The binder covers a surface of the leucine-responsive regulatory protein from Pseudomonadota where a β-strand runs beside a helix, bordered by loops. Hydrophobic side chains lie between strand and helix, with polar and charged groups around them. The binder, an 82-residue miniprotein, meets this surface mainly with its second helix and third strand.

Target sequence: MTDYKLDNIDWKILDILHSDASTSNLELSEKVFLSPSPCSRRVKNLENLGYISRRVTLIDPRKAGLPVTVFVQVTMHHQVKKDLDHFAQRVLEWPQVMECYLMTGDFDYLIRVVTPDLFAYQEFLDQLTQVSGVDHVKSSFSLKPICYKTELPLGHLL

Starting binder: GREVNRFRLSPDGRDEVDRALRALLQAIERAEGDPEVAEQYRMILEYVAFLGENSERYDVIATIETDEDGNVSVWFDTRPLD

Co-folded model of the target and the binder:
Amino acid sequence: MTDYKLDNIDWKILDILHSDASTSNLELSEKVFLSPSPCSRRVKNLENLGYISRRVTLIDPRKAGLPVTVFVQVTMHHQVKKDLDHFAQRVLEWPQVMECYLMTGDFDYLIRVVTPDLFAYQEFLDQLTQVSGVDHVKSSFSLKPICYKTELPLGHLL
Amino acid sequence: GREVNRFRLSPDGRDEVDRALRALLQAIERAEGDPEVAEQYRMILEYVAFLGENSERYDVIATIETDEDGNVSVWFDTRPLD
């Protein structure tokens, strides 16, 4: 499986790009000690292999009028595949759901929801509680974001 | 040290709603040095008042927990009606 393994240069490229995607190909190539053409080929290969999944710009949610963050624990009546699949599909339709995880433990889903105010949250909660199989929902409001990172801790690979 | 109050929000539960509002007002006062936290508590206070006035739509249980340092945690368990 040697063709699937990234080398140290590949991991360094990923480390640079996920910290500052505005890094030019010229600057990136200088940082990893390659000429621009081999560097560009490595970046393309990382994209083709799916290590670089997408590029985005992050917006400050408070400046965008989205100061309310709620962490929501969803408990389903039963762990029936049809209901779990339906819930997952419904979640993908809600733009206010930033993250959704199927969890181990005494509840089934953890979701992070952002809204402009608590009345908007209540309208979302109305929709959430009507999804087939939902037994109950626990809403916990974020008082203050301490940390939100998109960079992975790649130190063990570098 | 930790105090936990857990109660159903209902039109008949005026004393419980008032107690929740007073706890949140104290949390706002304690958070006076951190405007971001104080504003979030204020929004939660308004939400509790809203739920108290509109509880016929939902079966909601509020939990308010005050730790030894006076920090207040609030969360809501919501169950759909029929």

All structures here are models, and all effects on binding are computed estimates that no experiment has tested. Each candidate is made from the parent, the best design up to that point, and compared with it. Mutations always refer to the binder.

The first candidate is p.Glu36Asp + p.Leu51Phe + p.Phe76Glu + p.Arg79Glu. In the starting binder, Glu36 and Arg79 form salt bridges with the target's Arg62 and Asp135, Leu51 grazes its Gln122, and Phe76 rests on its Phe141 while sharing a backbone hydrogen bond with Ser139. Against the parent, this variant loses heavily on predicted affinity. No reliable complex emerges. Plausible liabilities are a carboxylate beside an aromatic ring and another facing Asp135.

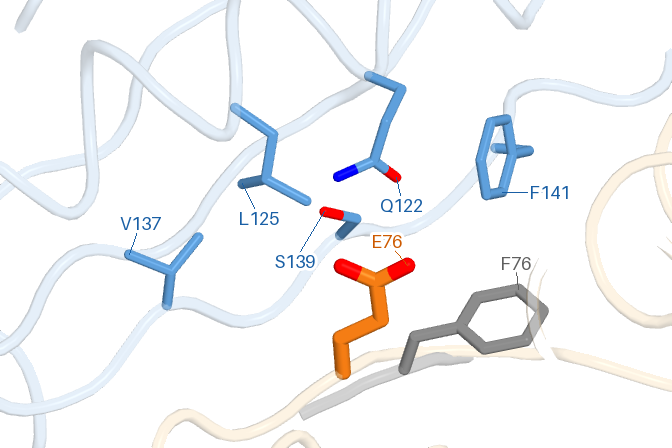
The site of p.Phe76Glu, with the old side chain in gray, the new one in orange, and target residues including Ser139 and Phe141 in blue. Dashes in these pictures mark polar contacts in a single prediction; some don't hold up in repeat predictions, and the text doesn't count them.

In p.Met43Phe + p.Tyr47Gln + p.Arg57Leu + p.Tyr58Arg, Met43 starts against the target's Val68, and Tyr47 against Leu118, Phe141 and Gln122, hydrogen-bonding to the last. Arg57 and Tyr58 both engage the target's Asp126. The predicted call is reduced binding. Phe43 adds contact with Leu118, and Arg58 takes over the salt bridge that Leu57 cannot make. Gln47 keeps the hydrogen bond but no longer packs against Gln122, so the missing ring may be part of the cost.

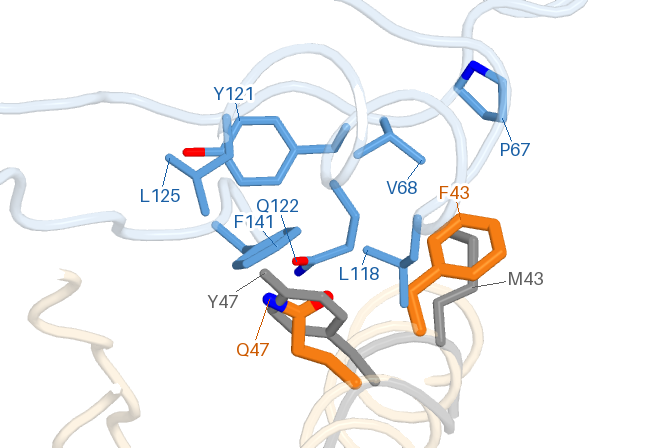
The mutations p.Tyr47Gln and p.Met43Phe, with target Val68, Leu118, Gln122 and Phe141.

The candidate p.Glu36Leu + p.Tyr41Thr + p.Asp77Ser + p.Arg79Ala alters the partners of the target's Arg62 and Asp135, along with Tyr41, which lies on target Leu143, and Asp77, which skims Val137 and Lys138. Once these mutations are introduced, the binder is predicted to be far weaker. Its placement becomes uncertain, perhaps because two salt bridges and an aromatic contact are given up together.

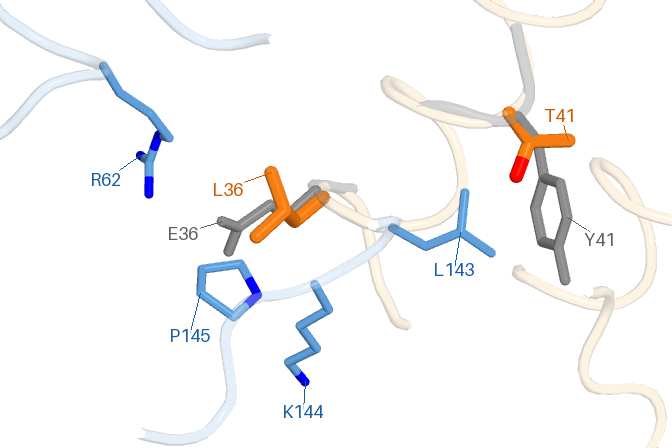
The mutations p.Glu36Leu and p.Tyr41Thr, with target Arg62, Leu143 and Lys144.

With p.Asp34Pro + p.Glu36Leu + p.Phe50His + p.Thr78Ser, the acids at stake are those paired with the target's Lys144 and Arg62. Phe50 covers target Phe119 and Gln122, while Thr78 touches Leu125 and bonds to the backbone of Val137. This variant loses to the parent on modelled affinity. Both salt bridges vanish, His50 only brushes Gln122, and Ser78 keeps the backbone bond without packing on Leu125. New contacts from the binder's Tyr58 and Asp77 apparently do not compensate.

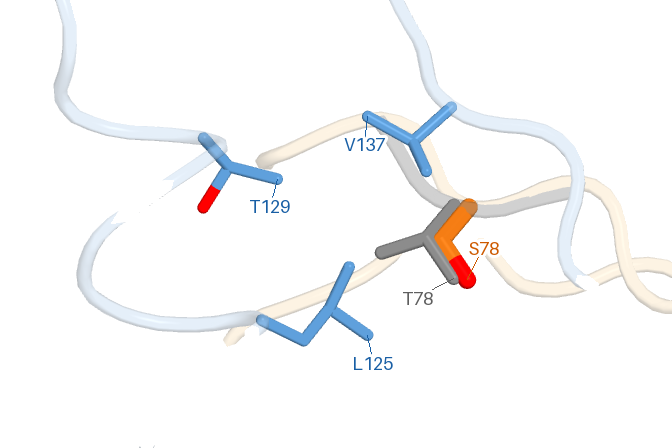
The mutation p.Thr78Ser, with target Leu125, Thr129 and Val137.

The pair p.Tyr47Phe + p.Asp77His removes the hydroxyl from the tyrosine that hydrogen-bonds to the target's Gln122 and replaces the aspartate lying loosely by its Lys138. The prediction is sharply reduced binding. No dependable bound arrangement is found. The hydroxyl may matter, since phenylalanine preserves the ring, but His77 could equally be responsible.

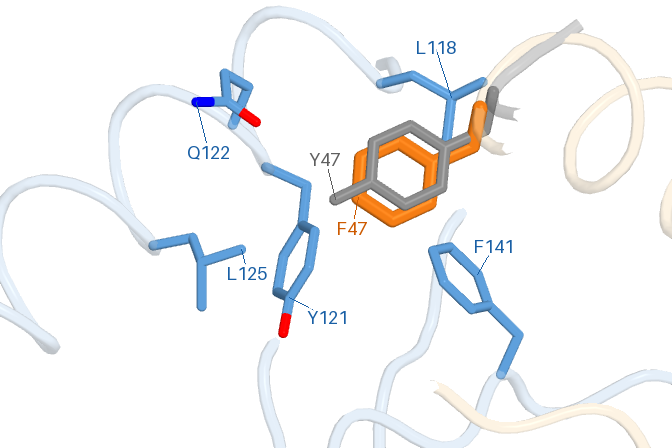
The mutation p.Tyr47Phe, with target Leu118, Gln122 and Phe141.

In p.Arg57Lys + p.Asp77Val, the same aspartate changes along with the arginine that pairs with the target's Asp126. With both in place, the binder is expected to be tighter, and this candidate becomes the parent. Val77 packs against target His136 and Lys138, although Lys57 has no stable partner here and the binder's Gln40 loses its bond to the backbone of target Pro67. Valine probably helps: its branched side chain favors strands and can lie along the hydrocarbon stem of a lysine.

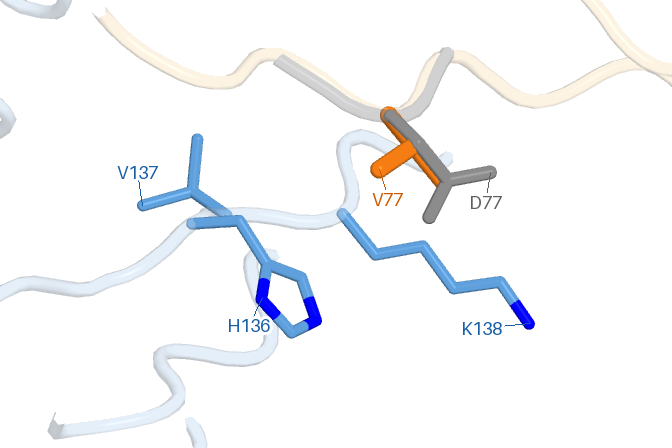
The mutation p.Asp77Val, with target His136, Val137 and Lys138.

The set p.Val37Thr + p.Gln40Met + p.Trp75Arg + p.Arg79Gln involves both binding elements. On the helix, Val37 touches the target's Leu143 and Lys144, and Gln40 its Leu143. On the strand, Trp75 covers target Lys138 and Ser140, and Arg79 lies against His136. The parent wins this comparison on predicted affinity. Met40 gains Val68, but Thr37 and Gln79 make only glancing contacts, and the binder's Tyr58 loses its bond to Asp126. Arg75 also brings a positive charge close to Lys138, a likely source of repulsion.

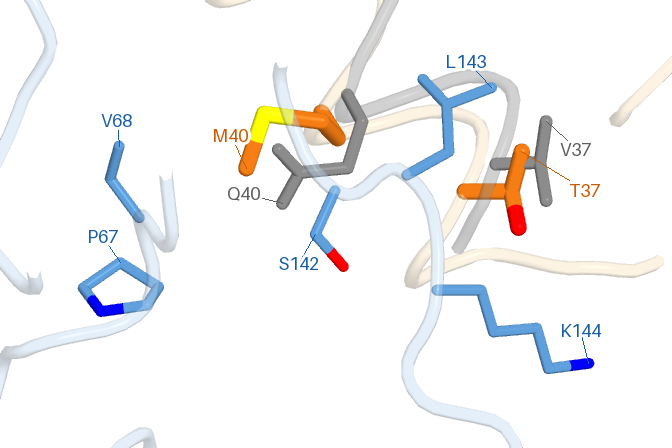
The mutations p.Gln40Met and p.Val37Thr, with target Val68, Leu143 and Lys144.

The candidate p.Tyr41Met + p.Phe50Trp + p.Val74Asn + p.Thr78Trp replaces residues touching, respectively, the target's Leu143, its Phe119 and Gln122, its Ser140 (lightly), and its Leu125 and Val137. The computed call is greatly reduced binding. Yet Met41 and Trp50 keep their partners, and Trp78 adds packing on Gln122 and Val137 and a hydrogen bond to Ser139. The contacts do not account for the loss.

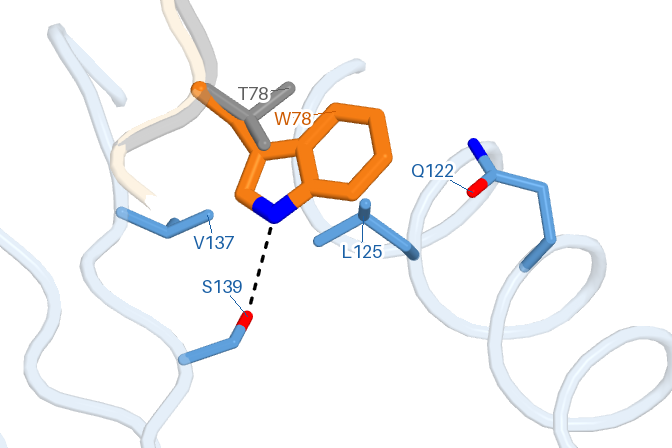
The mutation p.Thr78Trp, with target Gln122, Leu125, Val137 and Ser139.

In p.Asp34Tyr + p.Val37Leu + p.Phe76Met, the first two residues both contact the target's Lys144, and Phe76 sits on its Phe141. These mutations make a much weaker binder in the model. Met76 preserves the contacts of phenylalanine, whereas neither Tyr34 nor Leu37 holds Lys144. Releasing that lysine, salt bridge included, seems the likelier cause.

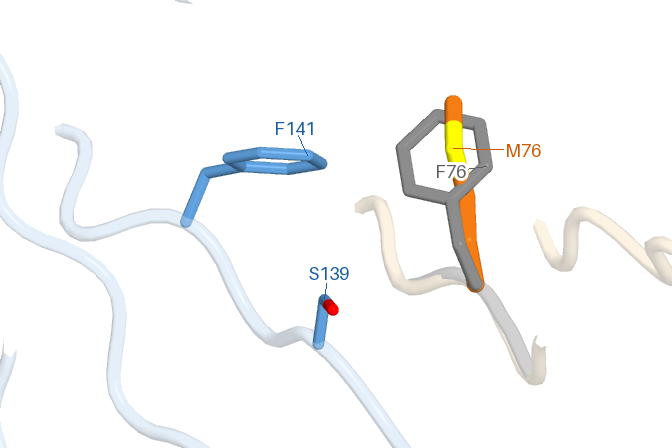
The mutation p.Phe76Met, with target Ser139 and Phe141.

The same methionine appears in p.Met43Arg + p.Phe76Met + p.Thr78Phe. In the parent, Met43 touches the target's Val68 and Leu118, Phe76 its Phe141, and Thr78 its Leu125. This variant wins on predicted affinity, and all three mutations are carried forward. Phe78 packs against both Leu125 and Val137 with the backbone bond intact, Met76 stays on Phe141, and Arg43 lies against Pro67. The binder's Gln40 regains its bond to Pro67, and Tyr58 gains one to Thr129, though Phe50 leaves Gln122. A nonpolar ring plausibly suits the two aliphatic neighbors of position 78, but its contribution is not isolated.

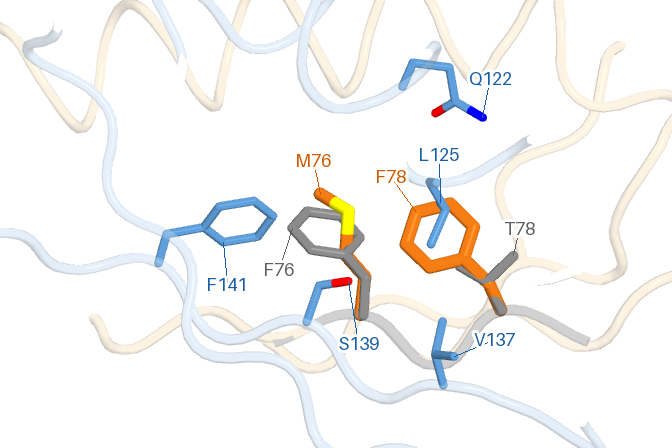
The mutations p.Thr78Phe and p.Phe76Met, with target Leu125, Val137, Ser139 and Phe141.

The candidate p.Glu36Ser + p.Ile44Leu + p.Phe78Tyr changes that ring, the glutamate paired with the target's Arg62, and the isoleucine on its Phe141. Predicted binding falls steeply. Leu44 reaches Leu118 as well as Phe141, but Ser36 forms no salt bridge and Tyr78 no longer packs on Val137. The missing charge, a hydroxyl in hydrophobic surroundings, or both could be responsible.

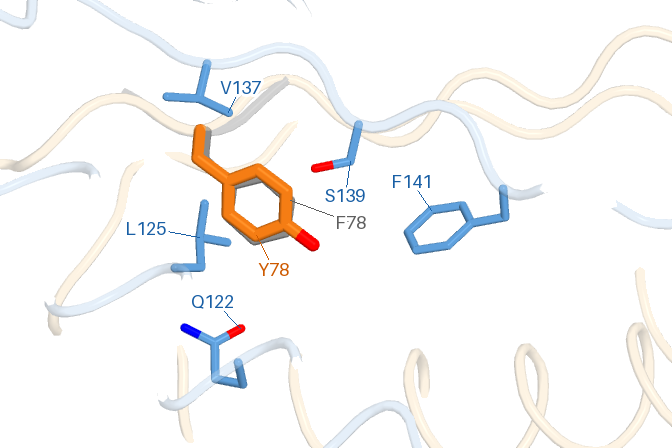
The mutation p.Phe78Tyr, with target Leu125, Val137 and Ser139.

In p.Ile44Leu + p.Asp69Glu + p.Val72Ala + p.Trp75Ser, Ile44 again starts on the target's Phe141. Asp69 has no lasting target contact, Val72 grazes Leu143, and Trp75 covers Lys138 and Ser140. Once these are introduced, the binder is predicted to be tighter, and it becomes the parent. Leu44 spans Leu118 and Phe141, Ser75 touches Ser140, and Glu69 and Ala72 add no contacts. The unchanged Val74 now packs on target Phe141 and forms a backbone hydrogen bond with it. Removing the bulky indole may let the two strands pair further along their length.

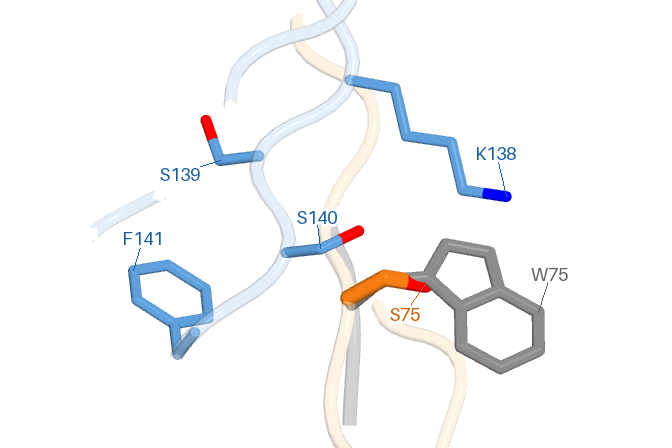
The mutation p.Trp75Ser, with target Lys138, Ser140 and Phe141.

The pair p.Ser75Ala + p.Phe78Asn alters the serine on the target's Ser140 and the ring on its Leu125 and Val137. Against the parent, it loses by a wide margin on modelled affinity. Ala75 only skims the target strand, and Asn78 loses the packing on Val137. Nearby, the binder's Lys57, which pairs with Asp126 in this parent, lets go, and Tyr58 loses its bonds to Asp126 and Thr129. A small polar residue at 78 may leave this end of the interface poorly supported.

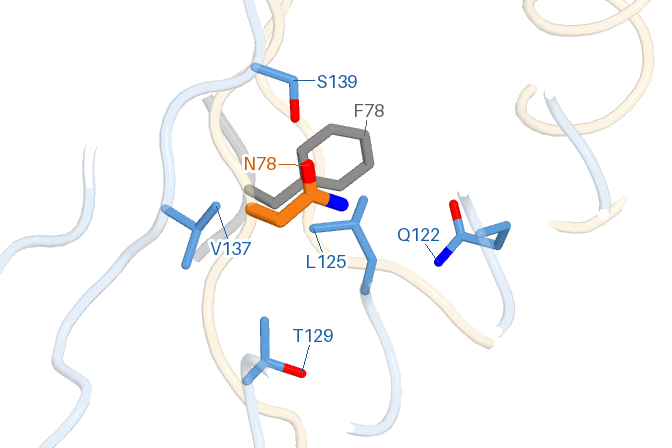
The mutation p.Phe78Asn, with target Leu125, Thr129 and Val137.

The set p.Leu44Val + p.Tyr47Met + p.Tyr58Arg + p.Ala72Tyr changes both helix residues on the target's Leu118 and Phe141, the tyrosine bonded to its Asp126 and Thr129, and the alanine near its Leu143. The predicted call is far weaker binding. The model cannot place the binder with confidence. Thinner central packing and the loss of both tyrosines are reasonable suspects.

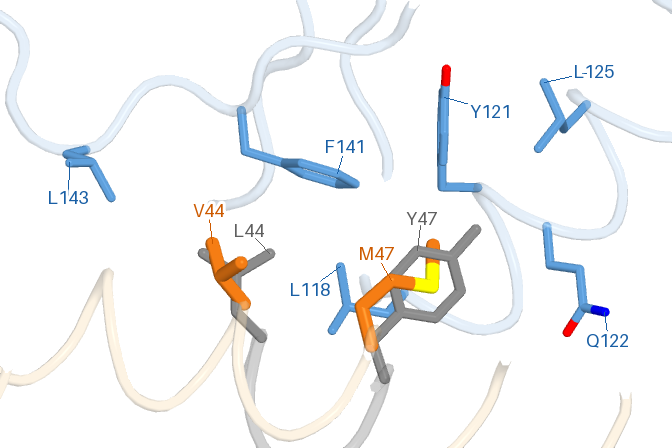
The mutations p.Tyr47Met and p.Leu44Val, with target Leu118, Gln122 and Phe141.

In p.Asp15Glu + p.Ser55Asn + p.Asp82Asn, one residue on the first helix and two in loops change, none in steady contact with the target. The binder becomes neither clearly tighter nor clearly weaker in the prediction, and the parent is kept. The replacements also find no partners, as might be expected of conservative changes outside the interface.

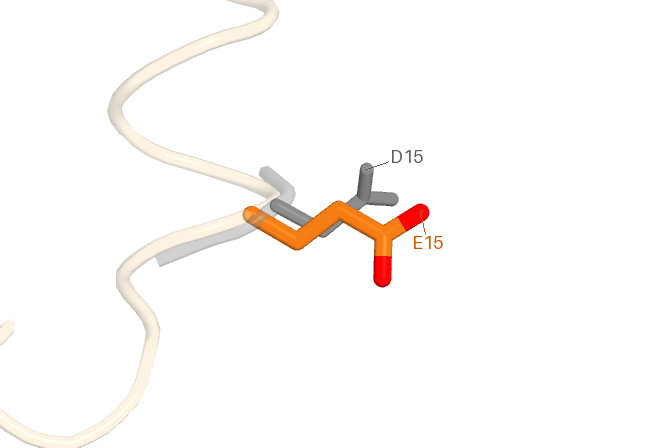
The mutation p.Asp15Glu, with no target residue near enough to be drawn.

The candidate p.Glu36Gln + p.Ala72Val + p.Phe78Tyr + p.Pro80Gln replaces the partner of the target's Arg62, the alanine near its Leu143, the ring on its Leu125 and Val137, and the proline on its Thr129. It falls far behind the parent on predicted affinity. Gln36 touches Arg62 without a salt bridge, Gln80 only brushes Thr129, Val72 remains marginal, and the binder's Val74 stops packing on Phe141. Tyr78 keeps Val137 this time and adds Ser139, so lost packing there cannot explain both Tyr78 results. Both candidates also remove the charge at 36, leaving the tyrosine's own effect unresolved.

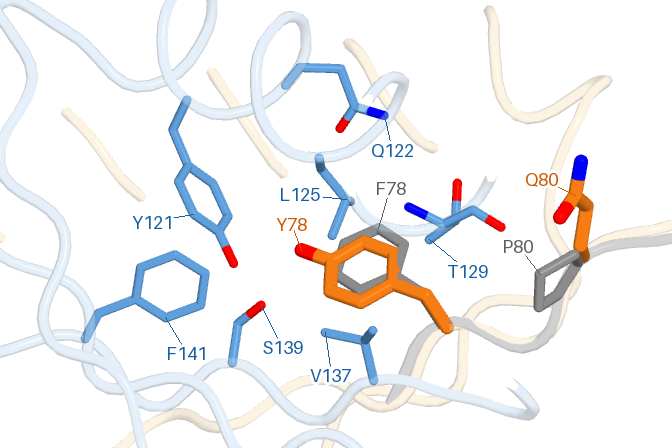
The mutations p.Phe78Tyr and p.Pro80Gln, with target Leu125, Thr129, Val137 and Ser139.

In p.Glu36Asp + p.Tyr58Phe + p.Val74Ile, the original residues bond to the target's Arg62, to its Asp126 and Thr129, and to the backbone of its Phe141, respectively. The computed effect is reduced binding. Asp36 keeps the salt bridge but not the packing against Arg62. Phe58 touches Asp126 and Thr129 without hydrogen bonds, and Ile74 loses the backbone bond. Small changes in shape thus seem to cost several directional interactions.

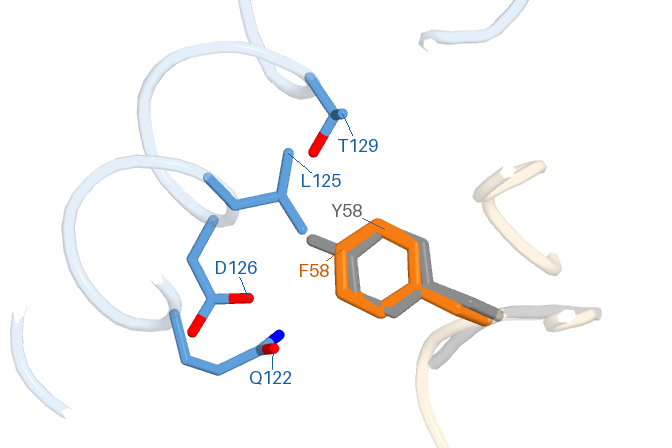
The mutation p.Tyr58Phe, with target Asp126 and Thr129.

The best design overall is p.Met43Arg + p.Ile44Leu + p.Arg57Lys + p.Asp69Glu + p.Val72Ala + p.Trp75Ser + p.Phe76Met + p.Asp77Val + p.Thr78Phe. It is predicted to bind far better than the starting binder, with a confidently modelled interface.

Final binder: GREVNRFRLSPDGRDEVDRALRALLQAIERAEGDPEVAEQYRRLLEYVAFLGENSEKYDVIATIETDEEGNASVSMVFRPLD

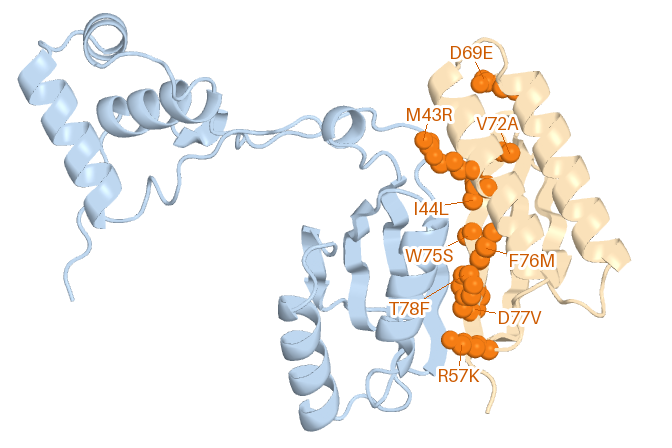
The whole final complex, with the target in pale blue, the binder in pale orange, and side chains that differ from the start as orange spheres.

Because the mutations come in groups, preferences at single positions remain inferences. The predictions favor a binder strand whose backbone pairs with the target's Phe141, Ser139 and Val137 through positions 74, 76 and 78. Its side chains are mostly nonpolar: valine at 74 and methionine or phenylalanine at 76 against Phe141, valine at 77 against Lys138, phenylalanine at 78 against Leu125 and Val137, and proline at 80 against Thr129. A small serine fits at 75. From the helix, the models favor Leu44 and Tyr47 over the target's Leu118 and Phe141, Phe50 on its Phe119, and Val37 and Tyr41 along its Leu143 and Lys144.

Around this center, the favored design matches polar groups. Binder Tyr47 hydrogen-bonds to Gln122, and Tyr58 to Asp126 and Thr129. Binder Asp34 and Glu36 face the target's Lys144 and Arg62, while Lys57 and Arg79 face its Asp126 and Asp135. The predictions argue against replacing either of those tyrosines, neutralizing the two acids or Arg79, placing a positive charge at 75 or an acid at 76, and exchanging Phe78 for a polar or larger side chain.